# Fitting a minibinder to a bacterial Ryr domain protein

The target, a ryanodine receptor Ryr domain-containing protein from Alphaproteobacteria, presents a helical surface where alanines, leucines and a tryptophan lie among charged side chains. The chemical problem for this 77-residue minibinder is to match that mixed surface in both shape and polarity. All structures and binding effects here are computed, and experiments might show otherwise.

Target sequence: MNSDSFQESLNSIARTVHEAVRAWSTAHGQSDIPNWDDAPEWMRASTYESVVRVIENAGMSGRELHQFWVEEKMRDGWQYGPTKSSEARAHPLMIPFDELPVTERLKDDLVVAIVRALTRQEGDILEPVFRPETIND

Starting binder: NDEKKKKKEKLDKLKKRIEEEAEKVGGPFAKKFAEELIKRLDKNDKNVVKVLAALLQFLKPMKKEADDDDDDDDDKQ

Predicted complex (target, then binder):
């Protein structure tokens, strides 16, 4: 029914976002991200999280998406470190958005742009948590 | 038929515009990214036009960041 249609739409959006991020990484010289079908579950879950955040927060920017990500990491006990280390719970991108490399700032903007393009709908399309009255058009 | 021809023409125009905007942004990254994204999109996907249109809109802020508002990342060139 509607929940099945919602999940299929969410899945389609997440796949598209993942492939765009993969293209971005390839352009940056990193080509070891697997395609969506081969990606491990934790990688797909990360993409779903980003997509849901953008859907749930109308008008969200790449800056705000980055801020939510930092807040999630802090809740999980992570902090800034110059080298990514799961053992130390340190991540080099836990810095203010304006201090990110341009490529990382634009990656967040790209994710937002794609999600909005695929969720800006008329008719029976994926809807945010809010009712249609708060998201006209 | 005519509908397929119209979609192909729209896709071709979008690809050309994307290549032009990536060239204006400058540097090899924007151009490479545009090429890789276009290559990975399923041209038969009904959403492909939406995604290409979003890429075109995305490149506008990318150009702005490369021109003026992002000069604090570089030396004075």

The binder meets the target through helices 2 and 3. Every mutation is made in the binder, and each variant is compared with the working design, initially the starting sequence.

## 1. F29T+L37K

On helix 2, F29 rests against target W24, A27 and H28, while L37 covers target A20 and A23. Predicted affinity falls sharply, and the starting design stays. The variant has no reliable bound arrangement. Burying a charged lysine against two alanines is plausibly costly, although neither mutation is tested alone.

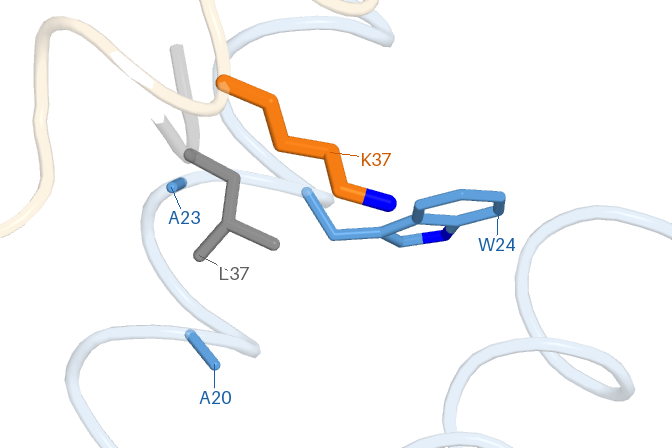
L37K near target A20, A23 and W24, with the old side chain gray, the new one orange and target residues blue. In every panel, a dashed line is a polar contact in that particular model; the text counts only contacts that most of the models share.

## 2. L37M+R40Y+A53V

L37 covers target A20 and A23, and A53 has no lasting contact. R40 touches target A23 and hydrogen-bonds to target T26, but lies near the target's positively charged R22.

Predicted binding is improved, and this becomes the working design. In a shifted pose, M37 keeps both alanine contacts, Y40 lies against target R15 and E19, and V53 remains unengaged. Binder E65 leaves target L106. Relief of charge repulsion at position 40 may contribute, along with the tyrosine's new packing.

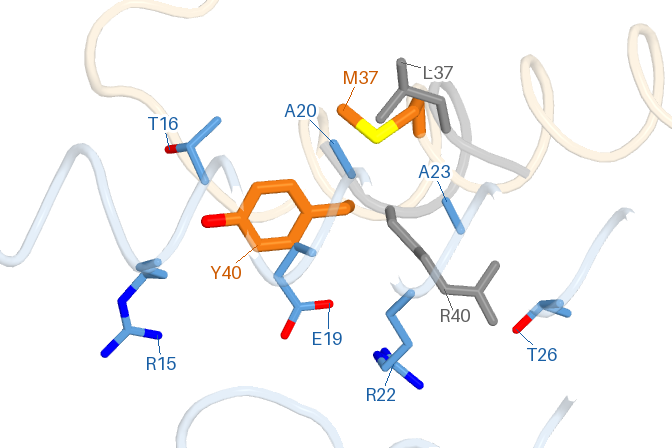
R40Y and L37M with target R15, E19, A20, R22, A23 and T26.

## 3. F29D+Y40H+F58D

F29 now contacts target W24, and Y40 meets target R15 and E19. On helix 3, F58 nestles among target W24, L106, D109 and L110.

The modelled interaction gets much weaker, so the variant is dropped. The binder docks differently: D29 grazes target L106, H40 meets target A23 and A27 with a hydrogen bond to the A23 backbone, and D58 makes a backbone hydrogen bond with target S9. Aspartates probably cannot replace the nonpolar cover around target W24.

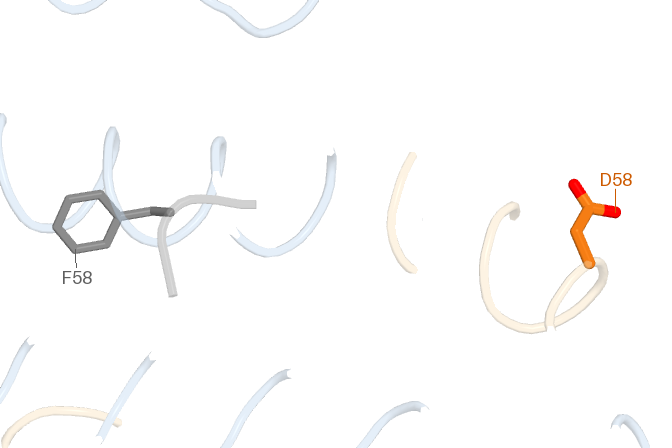
F58D, with the old binder laid onto the new pose and no target residue close enough to draw.

## 4. E36K+V51F

E36 lies against target A23 and T26, and V51, on helix 3, against target T16 and L118. This pair is expected to hurt badly and is not kept. No dependable pose emerges. Phenylalanine may be too bulky for the valine's space, but the charge reversal could also matter.

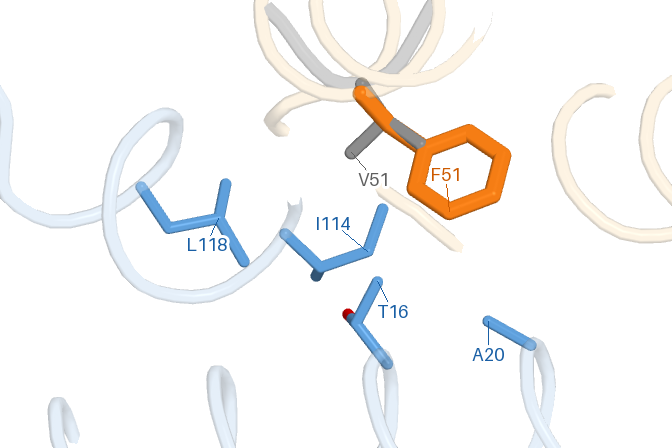
V51F laid onto the earlier pose, near target T16, A20, I114 and L118.

## 5. K32M+M37H+Y40F

Along helix 2, K32 touches target A27, M37 target A20 and A23, and Y40 target R15 and E19. Predicted binding is greatly reduced, and the working design stands. The variant's placement is uncertain. Polar histidine may suit the alanine surface poorly, though its effect cannot be separated from losing the lysine charge or tyrosine hydroxyl.

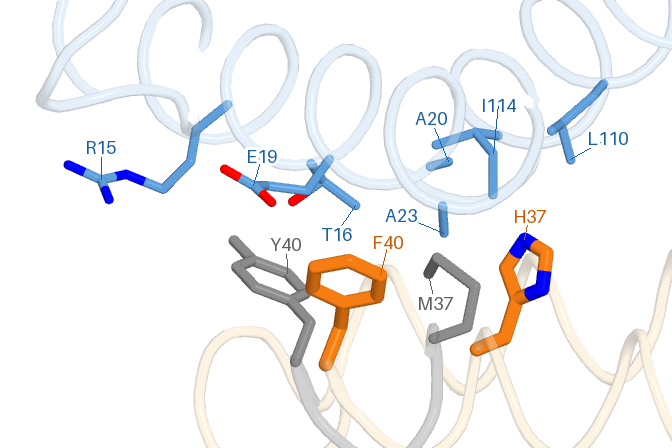
M37H and Y40F laid onto the earlier pose, near target R15, E19, A20 and A23.

## 6. F29P+A54G

F29, near the start of helix 2, contacts target W24. A54, on helix 3, brushes target A113, I114 and A117.

The variant is predicted to bind more tightly, and both mutations are carried forward. P29 meets target H28, while G54 skims target A113 and A117. As the pose shifts, Y40 gains target T16, and E36 and M37 lose their packing against target A23. Proline is often tolerated in a helix's first turn, and the two smaller residues may let the helices settle more favorably.

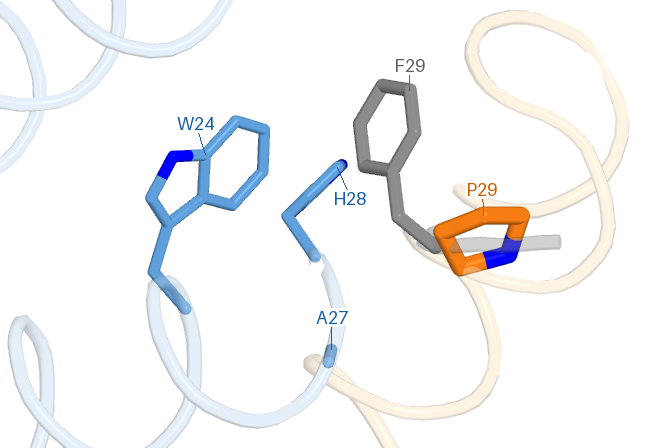
F29P beside target W24, A27 and H28.

## 7. N47L+F58I

N47, in the loop between the contacting helices, touches target L118, and F58 sits among target W24, L106, D109 and L110. Predicted affinity falls steeply, and neither mutation is retained. New contacts cannot be assigned with confidence. Isoleucine is also nonpolar, so the ring's size and shape may matter, but the loop mutation could share responsibility.

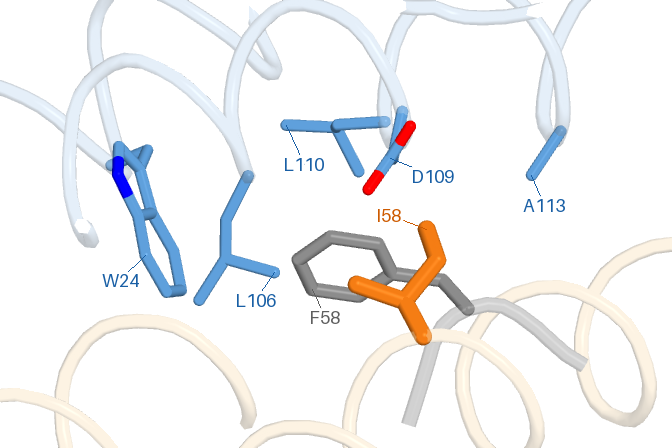
F58I among target W24, L106, D109, L110 and A113.

## 8. P29S+Q57N+D69E

P29 contacts target H28, Q57 grazes target R120, and D69 has no persistent partner. Predicted binding is essentially unchanged, so the working design stays. Despite a shift in pose, S29 still meets target H28, while N57 and E69 make no stable contacts. This suggests that proline's ring is not essential at position 29.

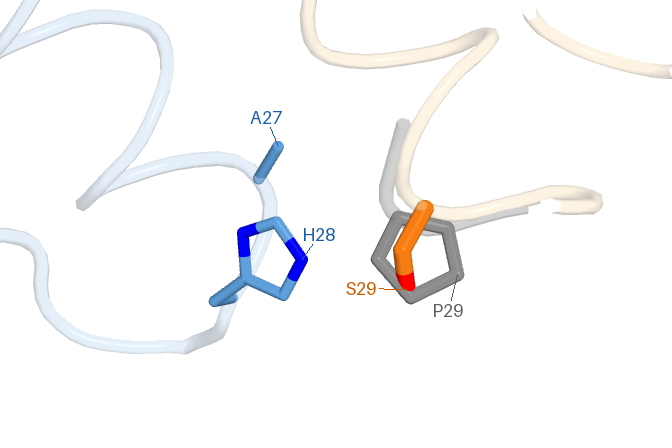
P29S near target A27 and H28, with the old binder laid onto the new pose.

## 9. V51A+F58E

V51 now leans on target L118, and F58 on target W24, L106, D109 and L110. The modelled interaction gets far weaker, and the variant is discarded. It yields no trustworthy pose. Glutamate would bring negative charge to a largely nonpolar patch beside target D109, a likely penalty, while alanine would offer less packing at position 51.

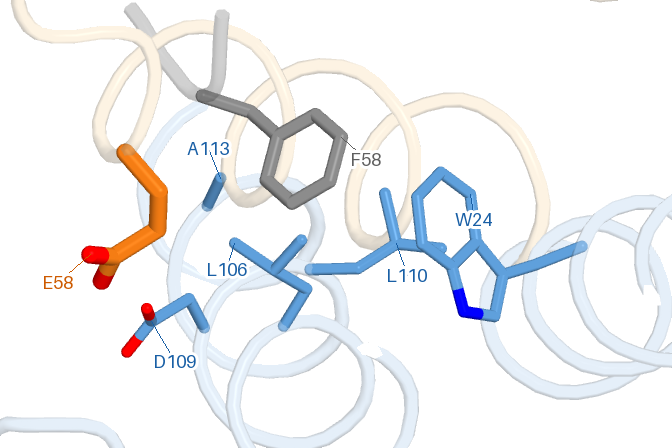
F58E laid onto the earlier pose, among target W24, L106, D109 and L110.

## 10. E36S+Y40D+N47L

E36 lightly touches target A23, Y40 lies against target T16 and E19, and N47 meets target L118. Predicted binding is reduced, and the working design is kept.

The pose shifts, with S36 still grazing target A23, L47 skimming target S12, T16 and L118, and binder K50 gaining target L118. D40 sits close to target E19, so trading aromatic packing for repulsion between acids is a plausible cause.

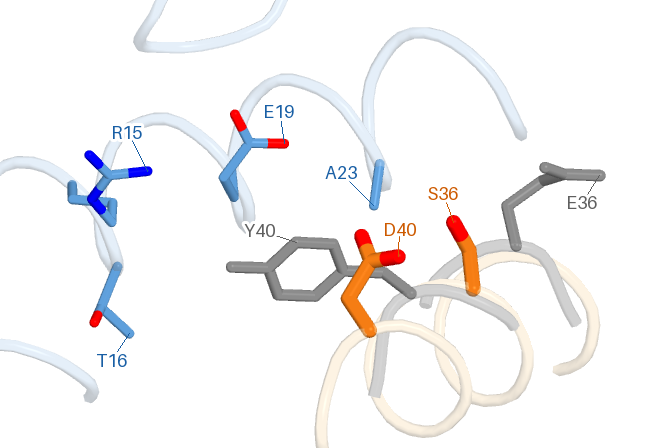
Y40D and E36S with target R15, T16, E19 and A23.

## 11. A30V+F58Q

A30, on helix 2, has no regular contact, whereas F58 spans target W24, L106, D109 and L110. The variant is predicted to bind much more weakly and is set aside. In the shifted pose, V30 reaches target W24, but Q58 retains only target D109. A polar amide apparently cannot replace the ring against the tryptophan and leucines, though the valine could also disturb the fit.

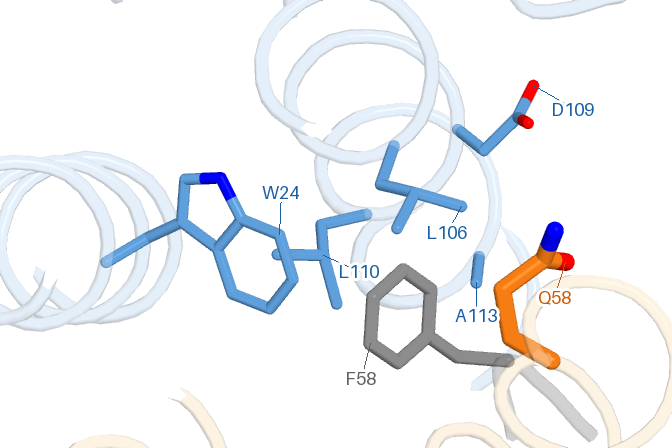
F58Q with target W24, L106, D109, L110 and A113.

## 12. E36I+A66L

E36 only brushes target A23, and A66, on helix 3, makes no lasting contact. Predicted affinity rises, and this variant becomes the working design.

I36 fits against target A23 and T26, L66 grazes target V102, and Y40 loses target T16. Isoleucine probably suits the methyl groups of alanine and threonine better than glutamate does, although a contribution from L66 cannot be excluded.

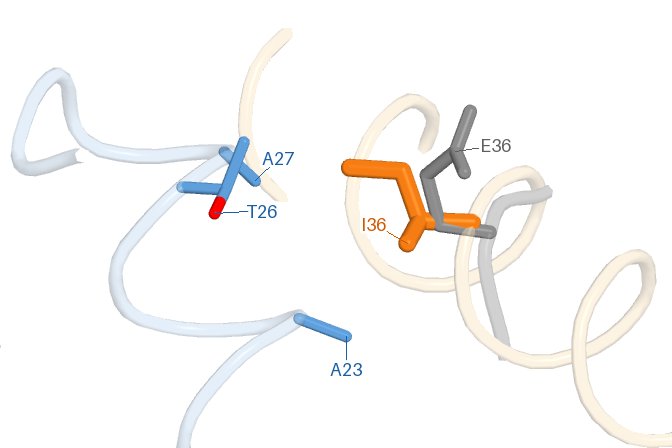
E36I beside target A23, T26 and A27.

## 13. L11I+K13E

L11 and K13 belong to helix 1, and neither engages the target. Predicted binding is about the same, and the mutations are not adopted. The new residues also stay out of contact, which probably explains the neutral result. Elsewhere, M37 gains target A23 and P61 gains target D109, while V51 loses target L118.

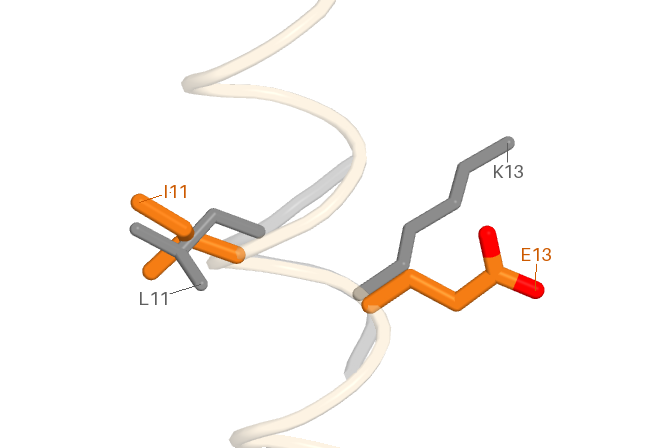
L11I and K13E, with the old binder laid onto the new pose and no target residue close enough to draw.

## 14. V25I+M62A+E65V

V25, on helix 1, has no steady partner. On helix 3, M62 covers target W24 and L106, while E65 now touches target L106 and forms a salt bridge with target R105.

The modelled interaction gets weaker, leaving the working design in place. I25 remains unengaged, A62 and V65 contact only target L106, and binder L55 gains target I114. Losing the tryptophan contact, the salt bridge or both likely accounts for the decline.

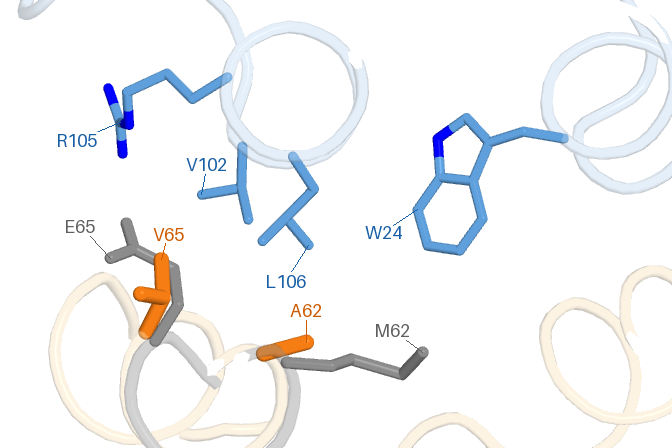
E65V and M62A with target W24, V102, R105 and L106.

## 15. L55A+D69K

Both helix 3 residues make glancing contacts, L55 with target L110 and I114, and D69 with target V102 and R105. Predicted affinity falls by a large margin, and the pair is rejected.

A55 grazes only target I114, K69 brings positive charge near target R105, and binder E65 loses target L106. Repulsion and thinner nonpolar packing may combine, though the light original contacts do not fully explain so large an effect.

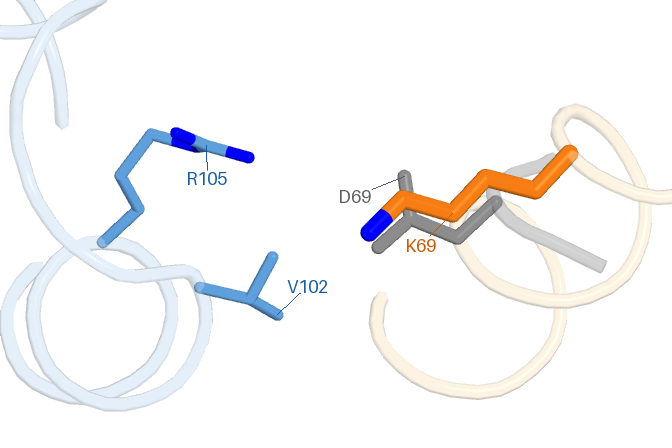
D69K near target V102 and R105.

## 16. K13E+V51I+D71L

V51 rests on target T16 and L118, while K13 and the loop residue D71 have no sustained contacts. Predicted binding is effectively unchanged, and the working design is retained. I51 keeps both partners, E13 and L71 stay unengaged, and M37 gains target A23. Position 51 seems to accommodate one extra carbon without evident benefit.

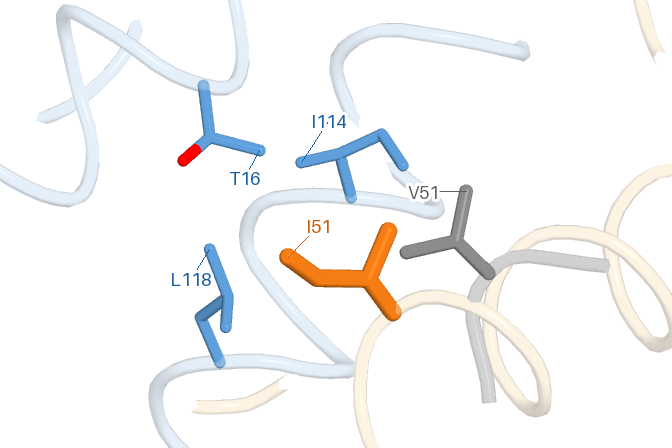
V51I beside target T16, I114 and L118.

## The resulting design

The best design overall is variant 12, which carries F29P+E36I+L37M+R40Y+A53V+A54G+A66L. It is predicted to bind far more tightly than the starting design, and its interface is modelled with confidence.

Final binder: NDEKKKKKEKLDKLKKRIEEEAEKVGGPPAKKFAEIMIKYLDKNDKNVVKVLVGLLQFLKPMKKELDDDDDDDDDKQ

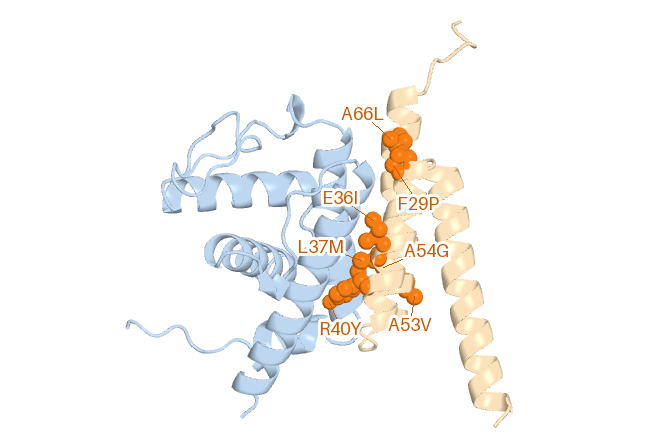
The whole final complex, with the target pale blue, the binder pale orange and side chains that differ from the start as orange spheres.

## What this target wants from a binder

The predictions favor nonpolar cover over target W24, L106 and L110, supplied by binder F58 together with F33 and M62. Every variant replacing F58 has far weaker predicted binding, which points to an aromatic ring there, although each also carries other mutations. F33 is never varied.

Along helix 2, the favored design places nonpolar I36 against target A23 and T26, M37 against target A20, and aromatic Y40 against target E19. K32 meets target A27, and either proline or serine at position 29 appears to suit target H28. Binder N47, K50 and a medium aliphatic side chain at position 51 gather around target L118. Near target R105, the predictions favor acidic residues, with E65 forming a salt bridge.

They disfavor variants with lysine or histidine at position 37, aspartate at 40, phenylalanine at 51, polar or acidic side chains at 58, alanine at 55 or 62, or lysine at 69. Because the mutations always come in groups, each of these single-position preferences remains an inference.